Target, the DUF3343 domain-containing protein of Treponema pedis: MNTEVFAIFSFSSSHYAIAAEIAVKGKEEARLIPLPPEISAGCGLVLRVKEDAVKNTAELLNGAEIPYEEIYKLTVENKKRIAEKYDLL

Starting design, a 94-residue minibinder: GLGFNFSKLVPAKELKETEKKAAKFRKELEKAVKKKDSKGIIKILEKMLKELPKAGPYNYIDVEEEEEPSSLSFNIAPFGKTSFAIIVNIYIDN

Predicted structure:
């Protein structure tokens, strides 16, 4: 299948991004990846999780007091990537 | 999409020596990606996990898809004052 949906958590520094992966790894399928250009022209690392893990991931990060900036939805379909801002509610 | 993901924490005190080893591993990974040698990629990542110095329990290899590796992202990023992370992502074609 050629369609997958991910959530992307952004961070203000590599420190927080790495701390986030440490806090979430083993509890959800989490990967640190480079900031997708579809989200921003900037640089950095972001945490990618499956879409259904967004709420639990946010709860884990909040419990560990790891601040994140934004959450994005990243849809991957037939090699195309579409990013949009994502609200938890 | 993403095929291979590697993460490891390395002590900052060993960064200079680690960068020398990491540069060698990066070149080996680049060659394996060009040859689309997925088994070679896994072997190189396993050597990195074993041979690079460890700063904590943050050491992972994850394989989502093995066919047609096409590009490599190799990052070294600071973590606190005492550590660096080495983060490798290998994307599959298409």
């Amino acid at each position: 299948m050629n369609t997958e949906v991910f959530a992307i958590f952004s961070f203000s520094s590599s420190h927080y991004a790495i701390a986030a992966e440490i806090a979430v790894k083993g509890k959800e399928e989490a990967r640190l990846i480079p900031l997708p250009p579809e989200i921003s022209a900037g640089c950095g690392l972001v945490l990618r999780v499956k879409e259904d893990a967004v709420k639990n991931t946010a709860e884990l990060l909040n419990g560990a007091e790891i601040p994140y900036e934004e959450i994005y939805k990243l849809t991957v379909e037939n090699k195309k990537r579409i990013a949009e801002k994502y609200d938890l509610l | 999409g993403l095929g291979f993901n590697f993460s490891k924490l390395v002590p900052a005190k060993e960064l200079k020596e680690t960068e020398k080893k990491a540069a060698k591993f990066r070149k080996e990974l680049e060659k394996a990606v060009k040859k689309k040698d997925s088994k070679g990629i896994i072997k190189i990542l396993e050597k990195m996990l074993k041979e690079l110095p460890k700063a904590g329990p943050y050491n992972y290899i994850d394989v989502e898809e093995e066919e047609e590796p096409s590009s490599l992202s190799f990052n070294i990023a600071p973590f606190g004052k005492t550590s660096f992370a080495i983060i490798v992502n290998i994307y599959i074609d298409n």

The site spans a target helix bearing Ser14, His15, Ile18, Ala19, Glu21 and Ile22, the loop residue Lys25, and strand residues including Arg31 to Pro34 and Leu45. The binder covers it with four strands and their loops. All structures and binding outcomes here are computed, not measured.

The variant N5V, N75S, Y91L is predicted to weaken binding greatly. In the parent sequence, Asn5 rests on the target's Arg31, Asn75 on Leu45, and Tyr91 grazes Ile33 and Pro34. Smaller side chains may leave gaps along these strands, but the variant has no reliable docked structure to check.

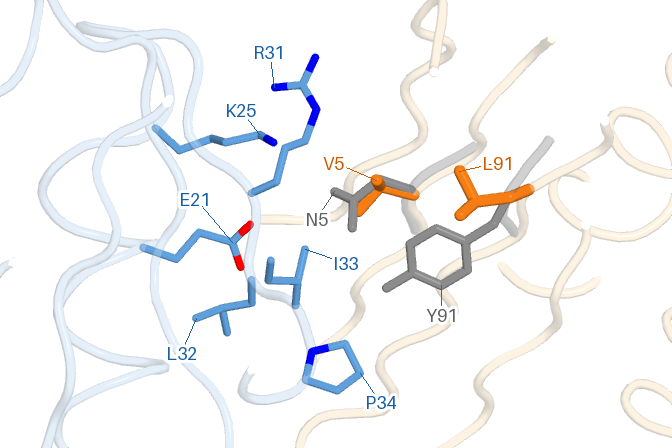
N5V and Y91L overlaid on the parent's pose near Arg31, Ile33 and Pro34, with old side chains gray, new ones orange and target residues blue. Each close-up shows one of several predicted models, with close polar atoms joined by dashes; the text follows the consensus of the predictions, so the two can differ.

D62N with A77E and P78E is disfavored by the calculation. Binder Asp62 forms salt bridges with the target's Lys25 and Arg31, which neutral asparagine cannot do. The glutamates put charge where Ala77 brushes target Ile18 and Leu45, and where Pro78 makes a backbone hydrogen bond to Ser14. Any of these could explain the uncertain docking.

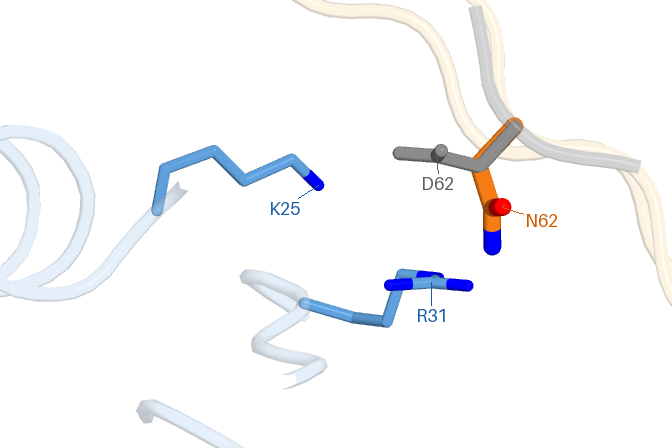
D62N overlaid on the parent's pose beside target Lys25 and Arg31.

Together, Y58D and F79L are strongly disfavored. Binder Tyr58 covers target Ile18, Glu21 and Ile22 and hydrogen-bonds to Glu21, while Phe79 lies against His15, Ile18, Ala19 and Ile22. No dependable complex emerges, perhaps because both rings leave the helix and the new aspartate repels Glu21.

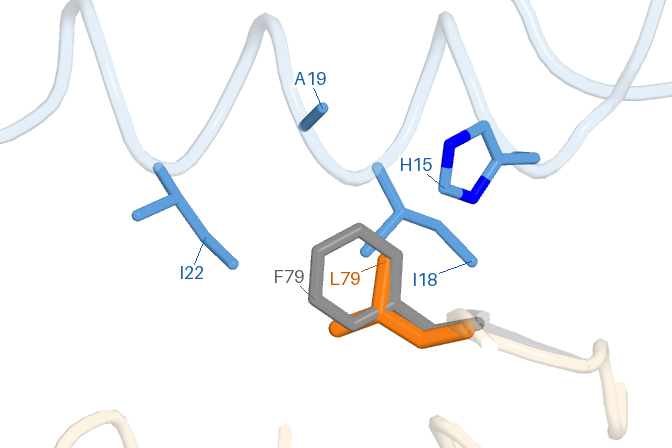
F79L with target His15, Ile18, Ala19 and Ile22.

A large weakening is predicted for K21L, E64Y and A77Y. Binder Lys21 has no stable target contact, Glu64 pairs with target Arg31, and Ala77 sits near Ile18 and Leu45. Tyrosine at 77 might crowd the interface, but with the docking unresolved, the three effects cannot be separated.

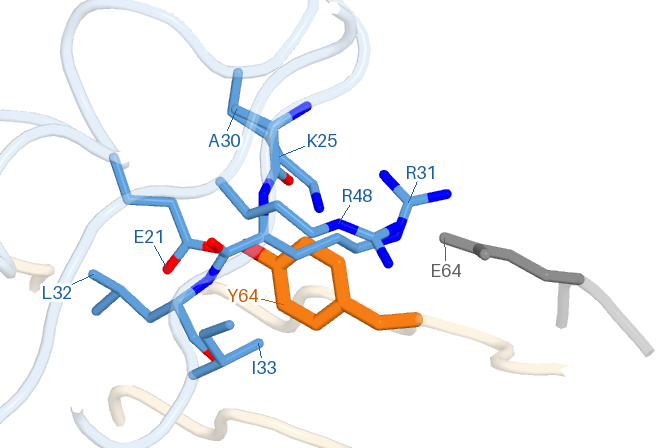
E64Y overlaid on the parent's pose near target Arg31 and Arg48.

The calculation disfavors Y58I, E64Q and N89L and gives no trustworthy arrangement. Binder Asn89 hydrogen-bonds to the backbone of target Leu32 and touches Ile33, and a leucine side chain cannot make that bond. The other substitutions remove the hydroxyl facing Glu21 and a charge facing Arg31, so polar partners are given up at three places.

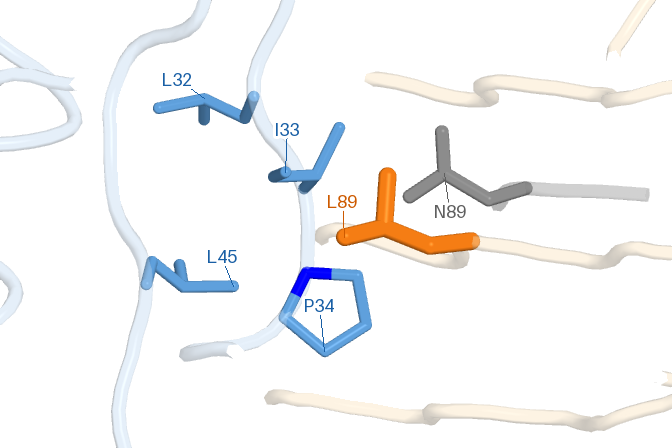
N89L with target Leu32, Ile33, Pro34 and Leu45.

Y58F plus E64D is predicted to weaken binding sharply, leaving the placement unclear. Phenylalanine keeps the ring but lacks the hydroxyl that bonds to target Glu21. Aspartate keeps the charge but has less reach toward Arg31. Either small change could matter.

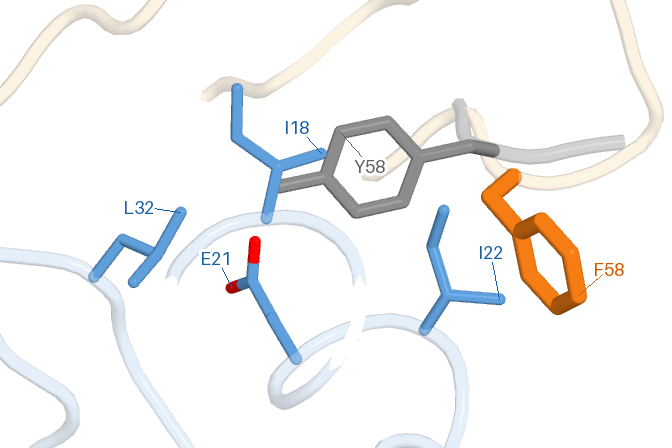
Y58F overlaid on the parent's pose by target Ile18, Glu21 and Ile22.

Pairing Y58F with Y60F is heavily disfavored, again without a reliable complex. Binder Tyr60 lies against target Lys25, and only two hydroxyls are removed. The shared Y58F suggests that the bond to Glu21 matters, although this substitution is never tested alone.

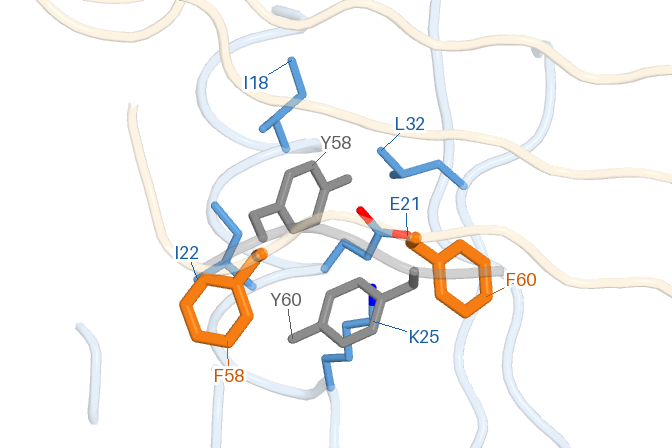
Y58F and Y60F with target Ile18, Glu21, Ile22 and Lys25.

F79H with N94S leaves predicted binding about unchanged, so the parent sequence stays. Binder His79 still contacts target His15, Ile18 and Ala19, and it trades the Ile22 contact for hydrogen bonds to His15, including its backbone. Polar gains may offset lost packing. Binder Tyr60 gains contact with Glu21, while position 94 goes from a glancing contact to no steady one.

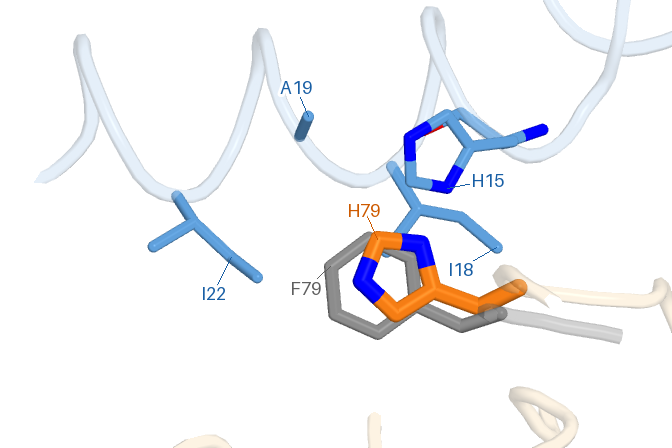
F79H with target His15, Ile18, Ala19 and Ile22.

For L9M, E64L and P78I, the calculation predicts much weaker binding. Binder Leu9 only skims target Ile18 and Ile22, and Leu64 cannot form the salt bridge to Arg31. Replacing the rigid Pro78 may loosen the backbone that bonds to Ser14, though no dependable structure confirms this.

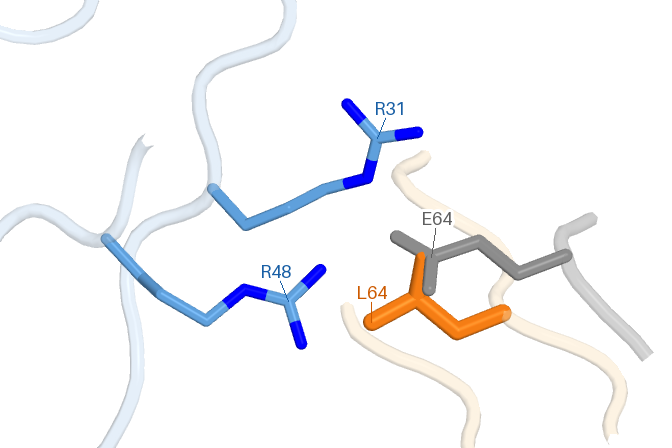
E64L overlaid on the parent's pose near target Arg31 and Arg48.

The combination L2K, D62E and S83A is strongly disfavored and does not dock convincingly. Binder Leu2 rests on target Arg31, so lysine there could bring like charges together. Glu62 keeps the charge that pairs with Lys25 and Arg31, and Ser83 has no steady target contact to lose.

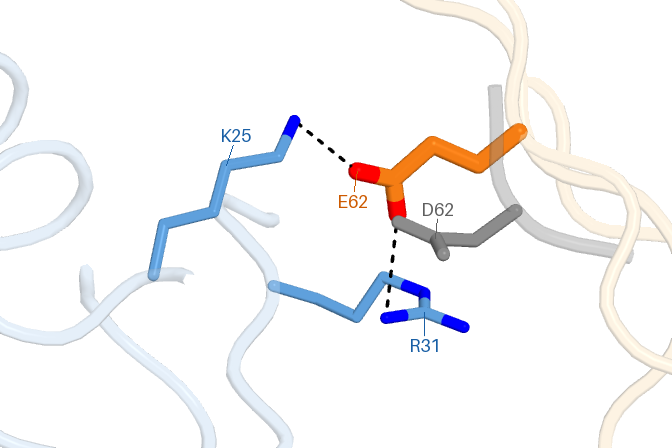
D62E with target Lys25 and Arg31.

D62I, N89Q and Y91A are predicted to weaken binding substantially. Isoleucine cannot form salt bridges with target Lys25 and Arg31, glutamine may misplace the amide that bonds to Leu32, and alanine removes the ring beside Ile33. Without a reliable complex, these remain possibilities.

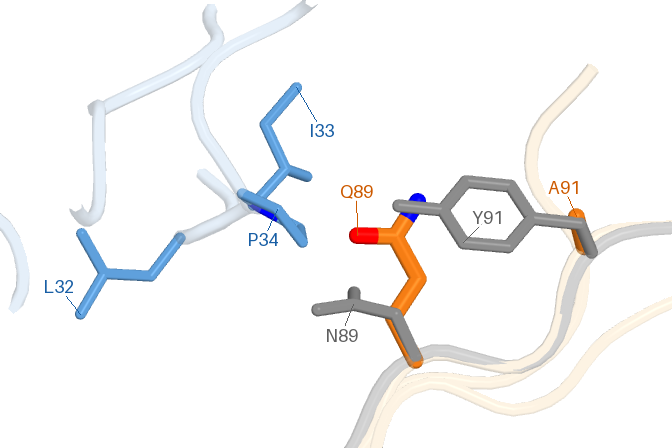
N89Q and Y91A overlaid on the parent's pose by target Leu32, Ile33 and Pro34.

T18V with D62E is predicted to strengthen binding greatly and becomes the parent sequence. Binder Glu62 keeps both salt bridges, to target Lys25 and Arg31, though it no longer packs on Arg31, and Tyr60 gains contact with Glu21. Binder position 18, in a helix, makes no steady target contact as either residue. The contacts do not explain so large a gain, which may involve glutamate's reach or valine's effect on the fold. D62E also appeared in a disfavored variant, so its accompanying substitutions evidently matter.

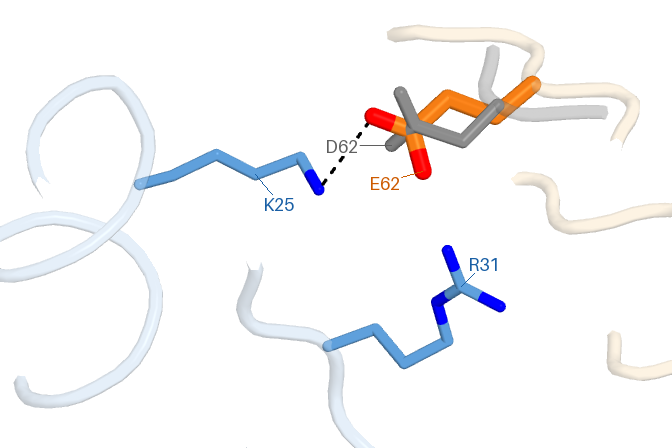
D62E with target Lys25 and Arg31.

Against this parent, F79A with Y91E is strongly disfavored and has no well-defined binding mode. Alanine probably leaves uncovered the target patch from His15 to Ile22 that Phe79 fills. Binder Tyr91 only brushes Ile33 and Arg48, so its replacement is harder to interpret.

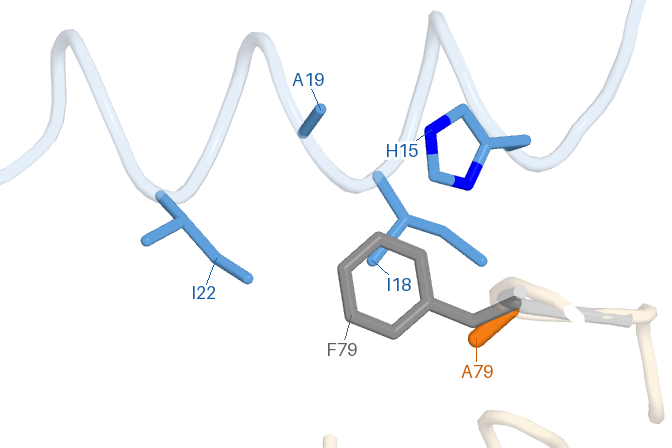
F79A overlaid on the parent's pose at target His15, Ile18, Ala19 and Ile22.

Much weaker binding is predicted with E68P, P69A and A77Y. In the parent, binder Glu68 pairs with target Arg81 and touches Val76, while Pro69 rests on target Lys79. Shifting the proline removes that charge and may reshape the loop, and Tyr77 may again be too bulky. The docking is too uncertain to tell.

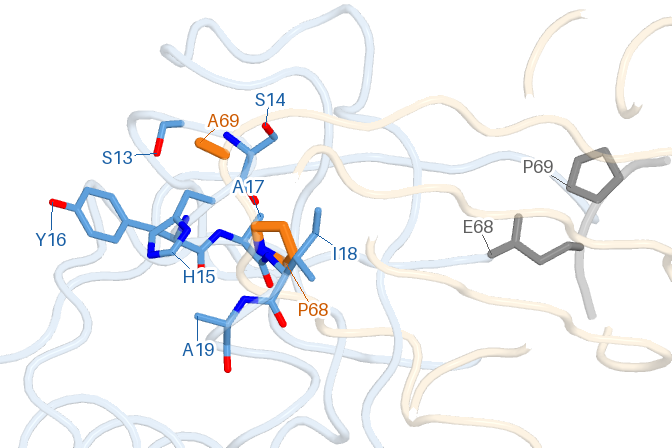
E68P and P69A overlaid on the parent's pose, with target Ser13 through Ala19.

G3Y, S7R and F79Y are favored by the calculation, and all three enter the parent sequence. Where Gly3 had no steady contact, Tyr3 packs against target Arg31 and hydrogen-bonds to it. Ser7 only grazed Glu21, whereas Arg7 forms a salt bridge with it and bonds to the Leu32 backbone. Tyr79 keeps the helix contacts of Phe79. Elsewhere, binder Tyr91 gains a hydrogen bond to Arg31 and Ile87 reaches Ile18, while Asn5 leaves Arg31 and Tyr60 leaves Glu21. The new polar contacts plausibly help, but no substitution is isolated.

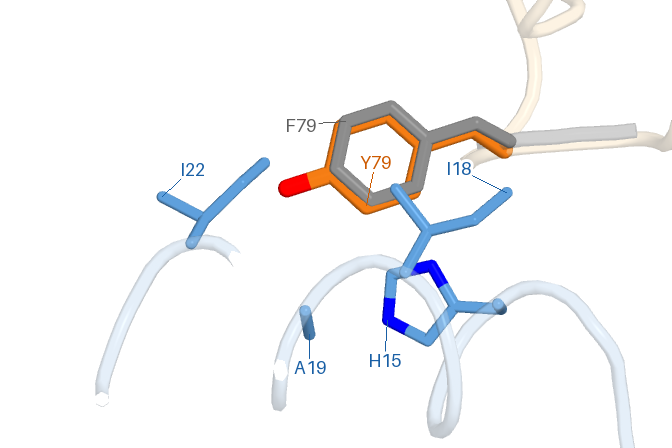
F79Y with target His15, Ile18, Ala19 and Ile22.

The calculation is essentially indifferent to E64Y, E67D and T82D, which are not carried forward. None of the three new residues holds a steady target contact. Binder position 64 loses its salt bridge to target Arg31, and Glu66 loses one to Arg48. Both seem dispensable here, perhaps because Arg31 has other partners in this parent.

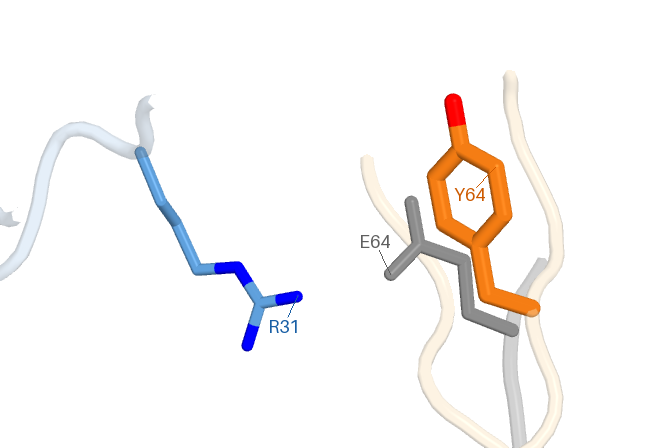
E64Y with target Arg31.

The best design carries G3Y, S7R, T18V, D62E and F79Y. It has a confidently modelled interface and is strongly favored over the start.

Final sequence: GLYFNFRKLVPAKELKEVEKKAAKFRKELEKAVKKKDSKGIIKILEKMLKELPKAGPYNYIEVEEEEEPSSLSFNIAPYGKTSFAIIVNIYIDN

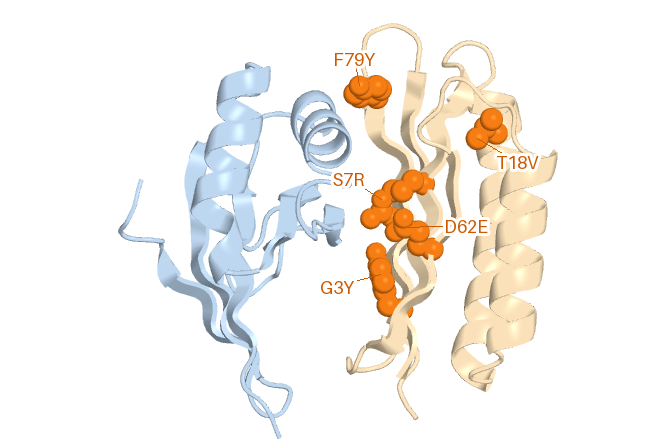
The final complex, with the target pale blue, the binder pale orange and side chains that differ from the start as orange spheres.

The predictions favor a ring at binder position 79 over the target helix around His15 and Ile18, with tyrosine in the best design and histidine tolerated. They favor keeping Tyr58 on Ile18 and Ile22, with Tyr58 and Arg7 both engaging Glu21. Target Lys25 is met by Tyr60 and an acid at 62, and Arg31 by Tyr3, Tyr91 and nearby acids, of which Glu64 appears replaceable in the best design. Asn89 and Arg7 bond to the Leu32 backbone, while the backbones of Pro78 and Gly80 hold Ser14 and His15.

The calculation disfavors variants that replace Tyr58, Pro78 or Asn89, remove the ring at 79 or the charge at 62, or put a large side chain at 77. Each of these cautions rests on combined substitutions, so the role of any one position remains an inference.